Interviewer: The target is a DUF86 domain-containing protein from Methanobacterium: MTSNIFLDHILQSIDLIEDYTKDITKEEFLSTGFIHEPVIRRVKIIGESVKNMPCDFKDKYPEIPWETIANVRDVLESGDCDLDVVWETVKDEIPVLKTEILKINEVKITY

The starting minibinder is: DDEDEEEYEEAIEAIKERIREIGEELEPEEYADVISRFESRLRGFDRYELRDDRERLEKAIRFLEFLDDFAAAQAERAEEER

In silico complex, binder last:
Amino acid sequence: MTSNIFLDHILQSIDLIEDYTKDITKEEFLSTGFIHEPVIRRVKIIGESVKNMPCDFKDKYPEIPWETIANVRDVLESGDCDLDVVWETVKDEIPVLKTEILKINEVKITY
Amino acid sequence: DDEDEEEYEEAIEAIKERIREIGEELEPEEYADVISRFESRLRGFDRYELRDDRERLEKAIRFLEFLDDFAAAQAERAEEER
Repeated sequence: MTSNIFLDHILQSIDLIEDYTKDITKEEFLSTGFIHEPVIRRVKIIGESVKNMPCDFKDKYPEIPWETIANVRDVLESGDCDLDVVWETVKDEIPVLKTEILKINEVKITY
Repeated sequence: DDEDEEEYEEAIEAIKERIREIGEELEPEEYADVISRFESRLRGFDRYELRDDRERLEKAIRFLEFLDDFAAAQAERAEEER
């Protein structure tokens, strides 16, 4: 646990997303309605955590695409989520985000 | 070990209770598909050859967390339909 609650929420959500999706295929994700709902919820939590994170903290790590991450939440909240986009977020963007978050000194010391 | 086994049994009981609670919130036409899938995954803990008590415990906890997220998503949807 870090001193930044928003980072803790992001890391927890990433860990759960990876666990929820590690043993399934894209076809299974798209065809199994109830399995994508928890994944979408956790992606939204990541975006919300970034949106609520203090700007002065985000300014310390300008290499992290905070605005892009926060905007994913807005797209998913529109109600008609494109599940292909959710899957691509999970498989292409979440691992990159994890790598960048783990570089933050506070996380490296704790982790 | 004995602590891991006790925690595992508690997690399994919590999973069963959460599945029941989720089923109470489902529409009848959804019940058989969704609950059947959850119960199938629960039975997999017995059939899945998990040799390590700690590994079994971790998987059970993750499944309980998944069910918690599912229930939360369902509750949020119900609020929006109001």

All structures and binding outcomes here are computed predictions, not measurements.

If we introduce R37F/E65Q into the binder, should we expect it to improve?

Designer: Yes, a large improvement is expected. On helix 2, the old arginine touches only target F34, while phenylalanine also reaches target I24 and I35, a hydrophobic patch that plausibly suits a ring. On helix 3, Q65 keeps the glutamate's packing against target L16 and its backbone hydrogen bond to target Y20. Binder R41 gains hydrogen bonds to the target backbone at D19 and Y20, and binder L67 takes over from F38 against target F34. Neither change can claim the gain alone, and the pair becomes the incumbent.

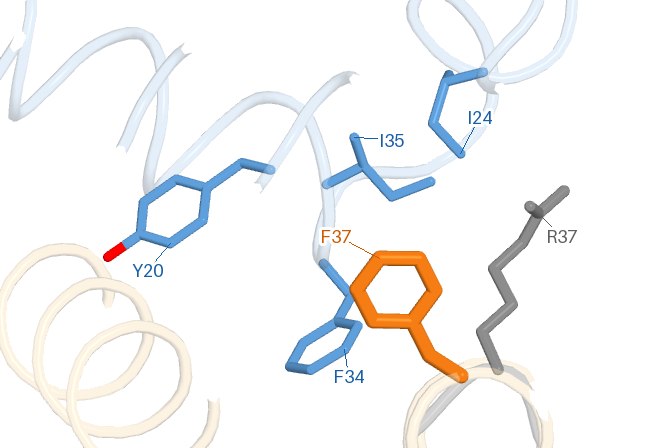
R37F near target Y20, I24, F34 and I35, with the old binder laid onto the new pose, the old side chain gray, the new one orange and target residues blue. The close-ups each come from a single predicted structure, whose polar contacts are dashed; the text counts only contacts that most of the models share.

Interviewer: True or false: V34L/F66Q would cost the incumbent some of its binding.

Designer: False; it is predicted to gain binding. Leucine on helix 2 rests against target F34, as valine does. On helix 3, Q66 keeps the phenylalanine's contacts with target Y20 and P38, but trades packing against target F34 and I35 for a hydrogen bond to the F34 backbone, which may reward a polar group here. Binder F70 also reaches target G33, while the new contacts of binder R41 and L67 disappear. Both changes carry forward.

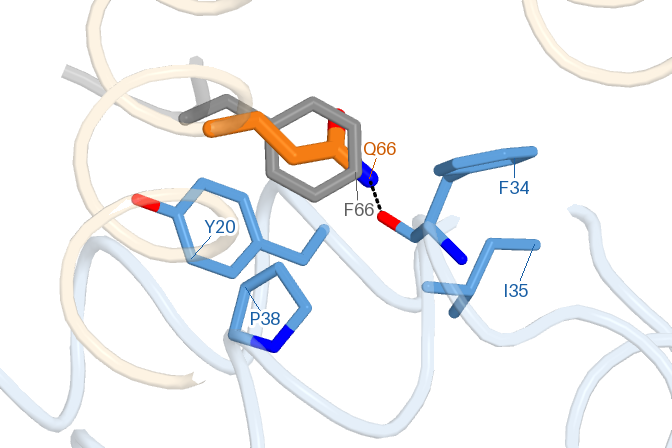
F66Q beside target Y20, F34, I35 and P38.

Interviewer: Tag the L34H/R77P mutant: better, worse or tie.

Designer: Worse, by a wide predicted margin. In the incumbent, L34 leans on target F34, and R77 on helix 3 forms a salt bridge with target E37. The mutant cannot be placed reliably, so its contacts are unknown. Histidine is more polar than leucine, and proline removes the charge and tends to break helices, so either could be responsible.

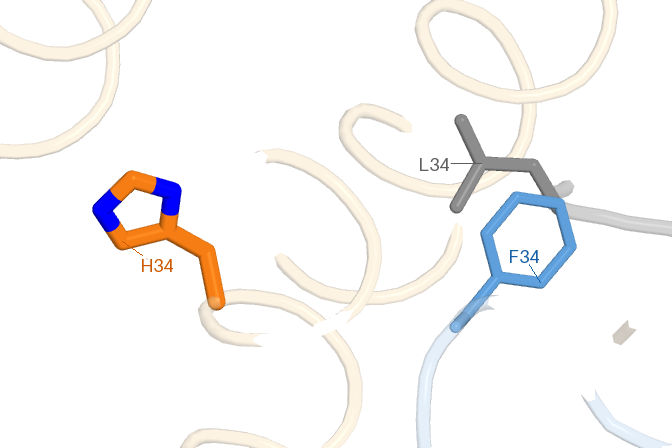
L34H beside target F34, with the mutant laid onto the earlier design's pose.

Interviewer: Would L34V/F70M tighten or loosen the grip on the target?

Designer: Loosen it greatly, the prediction says. Binder L34 touches target F34, and F70 on helix 3 lies across target G33, F34, E37 and P38. No dependable binding arrangement emerges for the mutant. Valine is tolerated in the earlier designs, so I suspect that flexible methionine replaces the flat ring poorly, but this pair doesn't prove it.

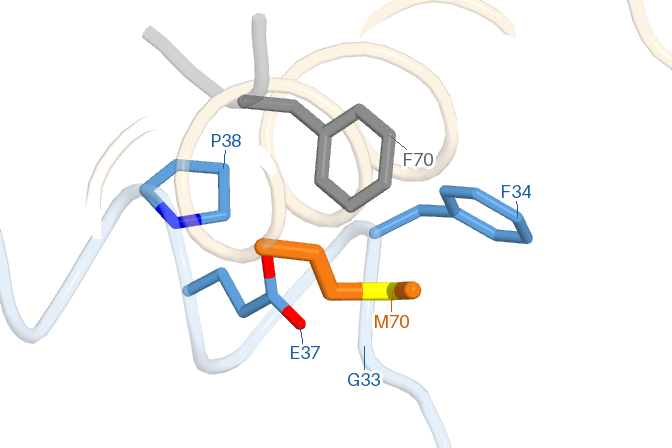
F70M overlaid on the earlier pose, with target G33, F34, E37 and P38.

Interviewer: Will Q65E let the binder engage the target more strongly?

Designer: No, far less strongly in the model. Glutamine packs against target L16 and bonds through its backbone to target Y20, whereas the restored glutamate only grazes them. The side chains are similar in size, so charge is the likely cause, perhaps because target D15 and D19 make this area acidic. The incumbent keeps Q65.

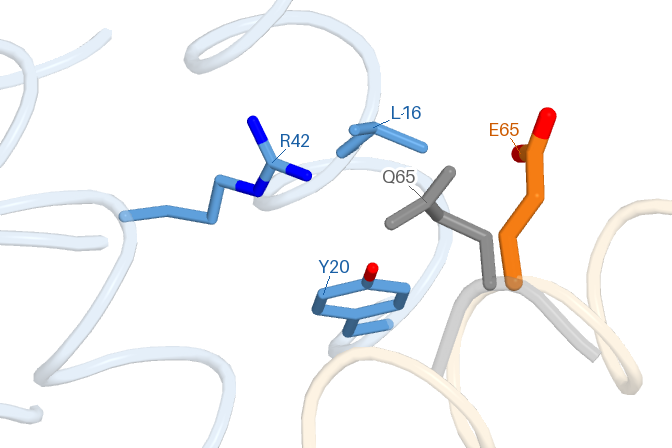
Q65E with target L16, Y20 and R42.

Interviewer: If we introduce Q66S/D69E, should we expect an improvement?

Designer: No, expect a steep decline. Binder D69 on helix 3 hydrogen-bonds to target Y20, packs against Y20 and P38, and forms salt bridges with target R41 and R42. The mutant's placement is too uncertain to read. Glutamate keeps the charge but may overshoot that arrangement, while serine may be too short to reach the target F34 backbone as Q66 does.

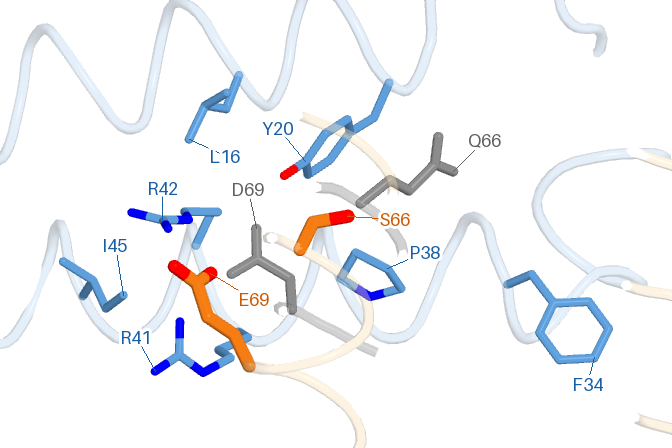
Q66S/D69E overlaid on the earlier pose, near target Y20, F34, P38, R41 and R42.

Interviewer: True or false: E58R would cost the binder some binding.

Designer: False; predicted binding improves. The glutamate on helix 3 has no steady target contact, and arginine just brushes target D15. So faint a contact explains little, though replacing a negative charge with a positive one near an aspartate could help at a distance. R58 joins the incumbent.

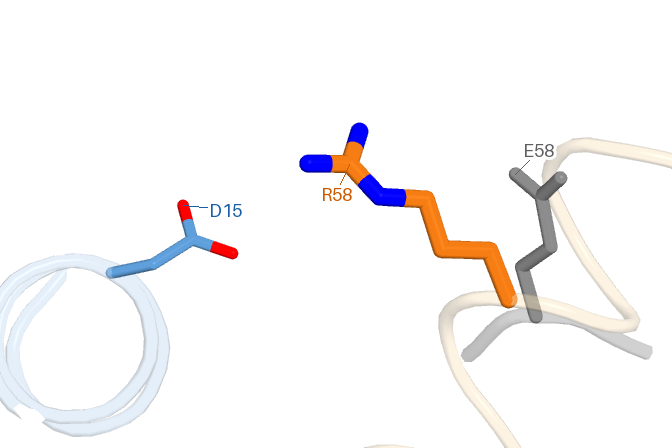
E58R and target D15.

Interviewer: How would you tag K59R: better, worse or tie?

Designer: A predicted tie. This lysine, next along helix 3, makes no lasting contact with the target. Arginine keeps the same charge and comes near target K22, which is also positive and so offers no attraction. The incumbent keeps K59.

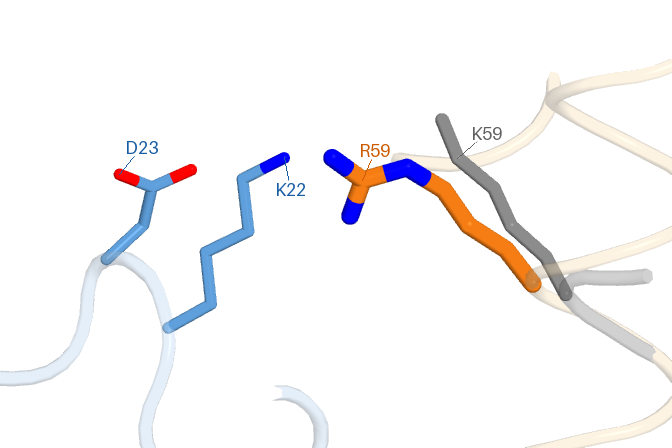
K59R with target K22 and D23.

Interviewer: Would D33R tighten or loosen the grip?

Designer: It is expected to loosen it. The aspartate on helix 2 sits against target F34, while arginine hardly meets the ring. The short side chain may simply fit better there, although the charge reversal could matter too. D33 stays.

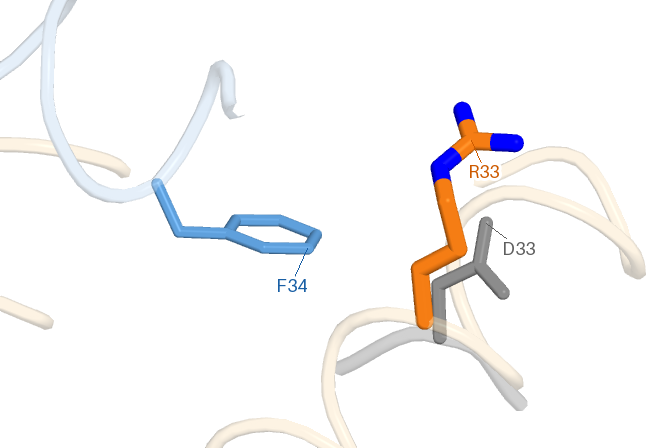
D33R next to target F34.

Interviewer: Will Q66W/Q74K let the binder engage more strongly?

Designer: No, much less strongly, as modelled. Tryptophan keeps the hydrogen bond to the target F34 backbone and extends packing from target Y20 and P38 to F34 and I35. It lacks the bond that Q66's own backbone now makes to target Y20. Further along helix 3, K74 loses the glutamine's faint touch on target E37, while binder A73 settles against that residue. Binder R62 also loses its salt bridge with target D19. The bulky ring may disturb its neighbours, but the lysine could share the blame.

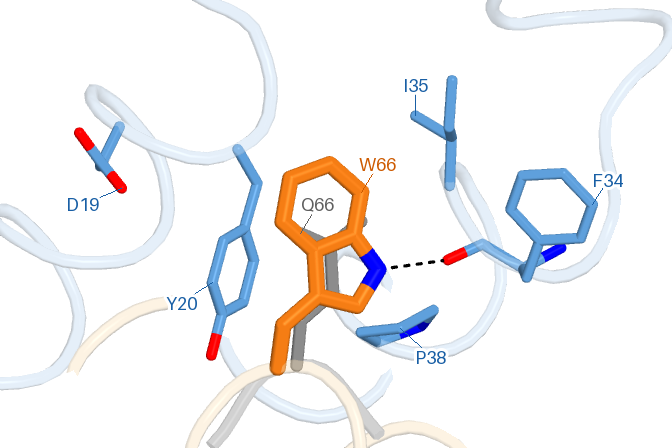
Q66W among target D19, Y20, F34, I35 and P38.

Interviewer: Should we expect the binder to improve with D69Q/E76Q?

Designer: No, expect a large decline. On the incumbent's helix 3, D69 pairs with target R41 and R42, and E76 with target R41. The mutant has no trustworthy docked structure. Neutral amides cannot form salt bridges, so the target arginines probably need at least one of these acids.

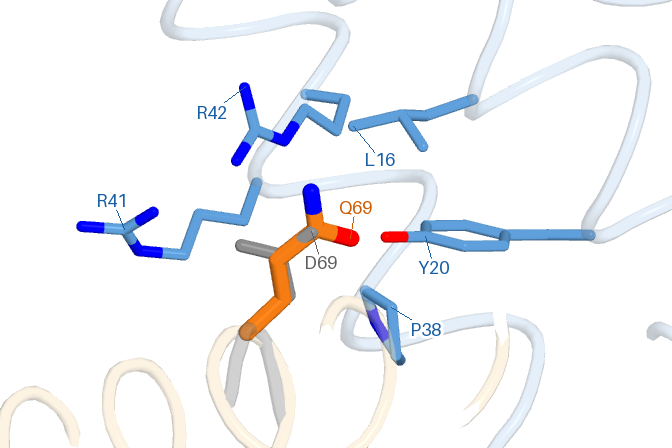
D69Q overlaid on the earlier pose, with target L16, Y20, P38, R41 and R42.

Interviewer: True or false: E5D would cost some binding.

Designer: False; binding is predicted to be retained. Neither acid at this helix 1 position makes steady contact with the target. The hydrogen bond from binder Q66's backbone to target Y20 drops out with no evident cost, which suggests it is dispensable. The incumbent keeps E5.

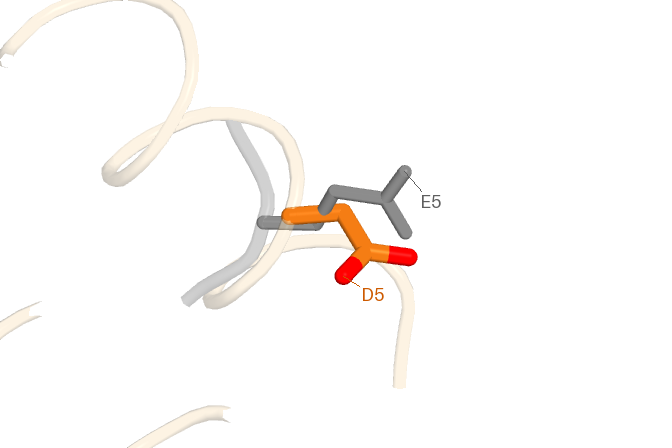
E5D, with no target residue close enough to draw.

Interviewer: Better, worse or tie for E30I/Q66L?

Designer: Worse, by prediction. Position 30 on helix 2 only skims target F34 with either side chain. L66 keeps packing against target Y20 and P38 and adds I35, and binder A73 gains contact with target E37, but Q66's hydrogen bonds to target Y20 and the F34 backbone are gone. Extra packing may not repay the lost polar contacts, though the two changes aren't separated.

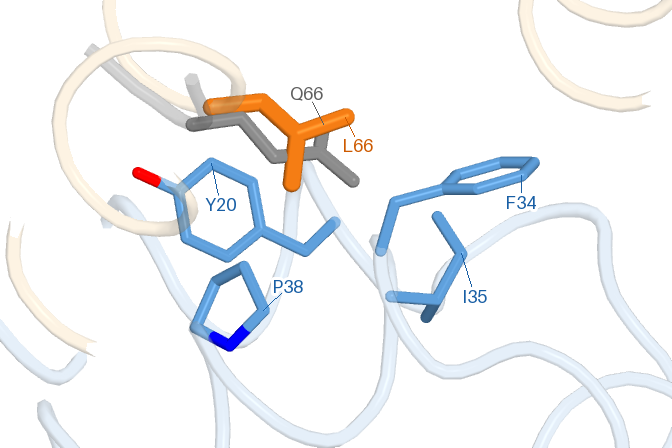
Q66L with target Y20, F34, I35 and P38.

Interviewer: Would D69L/A72Q tighten or loosen the binder's hold?

Designer: The computed hold is far looser. Leucine cannot reproduce D69's hydrogen bond to target Y20 or its salt bridges with target R41 and R42. Binder A72, a turn along helix 3, nestles against target R41, where glutamine might crowd it. Both explanations are inferences, since the mutant finds no convincing position on the target.

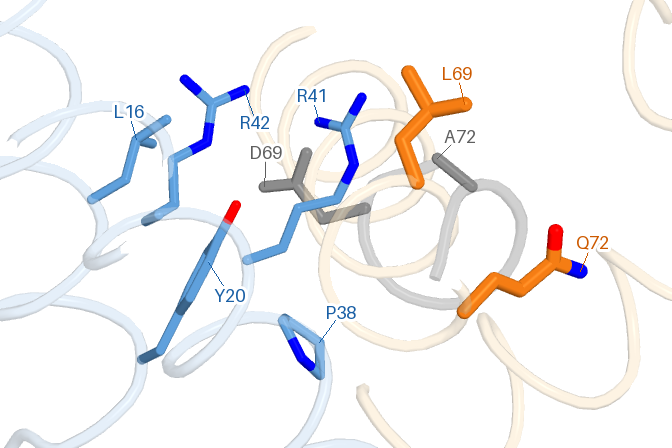
D69L/A72Q overlaid on the earlier pose, with target L16, Y20, P38, R41 and R42.

Interviewer: Will A73K/E76K make the binder engage more strongly?

Designer: No, far weaker engagement is predicted. On helix 3, A73 lightly touches target E37 and R41, and E76 forms a salt bridge with that arginine. Where the mutant sits is unresolved. K76 would turn an attraction into a repulsion, and K73 would add bulk and more positive charge nearby.

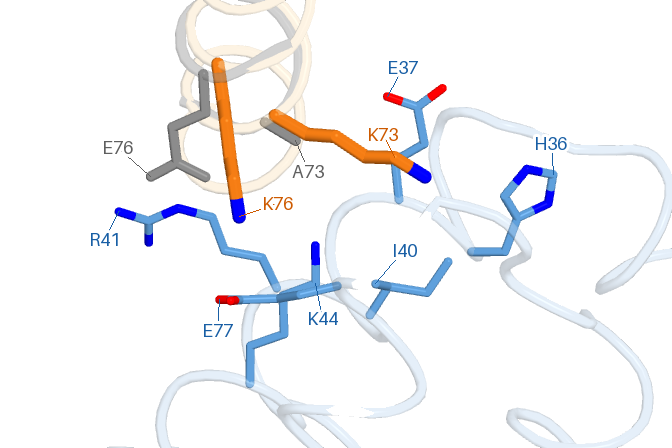
A73K/E76K overlaid on the earlier pose, near target E37, I40, R41 and K44.

Interviewer: If we introduce R58L/R77A, should we expect a gain?

Designer: No, expect a sharp drop. The binder loses R58's light touch on target D15 and R77's salt bridge with target E37, and neither replacement makes steady contact. The binder also shifts, losing D33's packing against target F34 and Q66's backbone bond to target Y20. These arginines, at opposite ends of helix 3's binding face, may help align it.

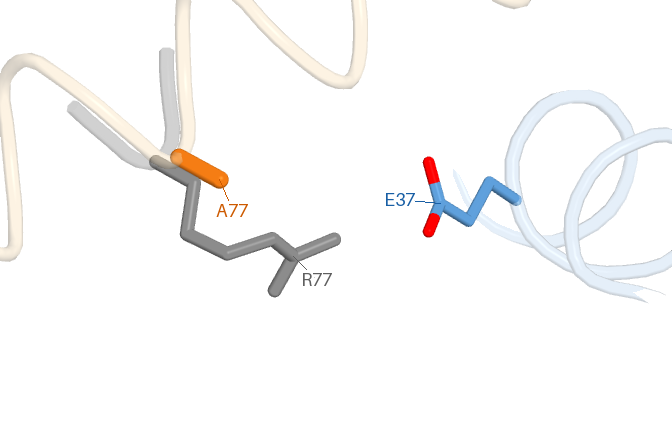
R77A and target E37.

Interviewer: True or false: A73K alone would cost the binder some binding.

Designer: True, and the predicted loss is large. Where alanine scarcely reaches the target, lysine packs against target E37 and I40 but brings its charge close to target K44. Binder D69 gains packing against target R41, while binder D33 loses target F34. Repulsion or crowding probably outweighs the added contact. A73K is thus damaging by itself, which leaves E76K's share in the earlier pair unknown.

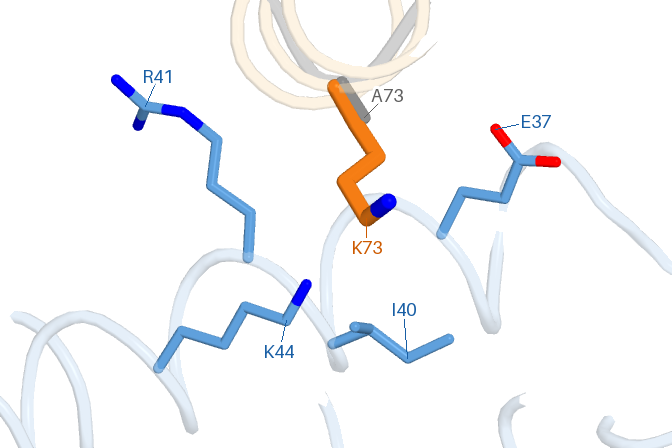
A73K with target E37, I40, R41 and K44.

Interviewer: Which design comes out best overall?

Designer: The incumbent carrying V34L/R37F/E58R/E65Q/F66Q. It is predicted to bind far better than the start, with a confidently modelled interface.

Its sequence is: DDEDEEEYEEAIEAIKERIREIGEELEPEEYADLISFFESRLRGFDRYELRDDRERLRKAIRFLQQLDDFAAAQAERAEEER

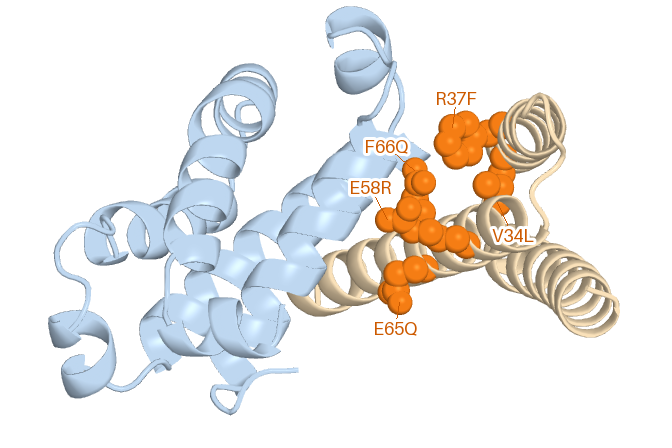
The whole final complex, with the target pale blue, the binder pale orange and side chains that differ from the start as orange spheres.

Interviewer: So what does this target want from a binder?

Designer: The predictions favor covering target F34 and its neighbours with binder D33, L34 and F37 from helix 2 and the aromatic F70 from helix 3. Beside these, they favor neutral Q65 against target L16, and Q66, which both packs and hydrogen-bonds to the target backbone. The evidence for binder positions 34, 37, 66 and 70 comes only from paired changes.

Along helix 3 they favor matching charges: binder R58 near target D15, R62 with target D15 and D19, the short acid D69 with target R41 and R42, E76 with target R41, and R77 with target E37. Small alanines appear to suit binder positions 72 and 73.

They disfavor arginine at binder position 33, glutamate at 65 and lysine at 73, and every pair that replaces D69, F70, E76 or R77 fares far worse. Extra packing is not expected to help when it comes with lost polar contacts or puts like charges together.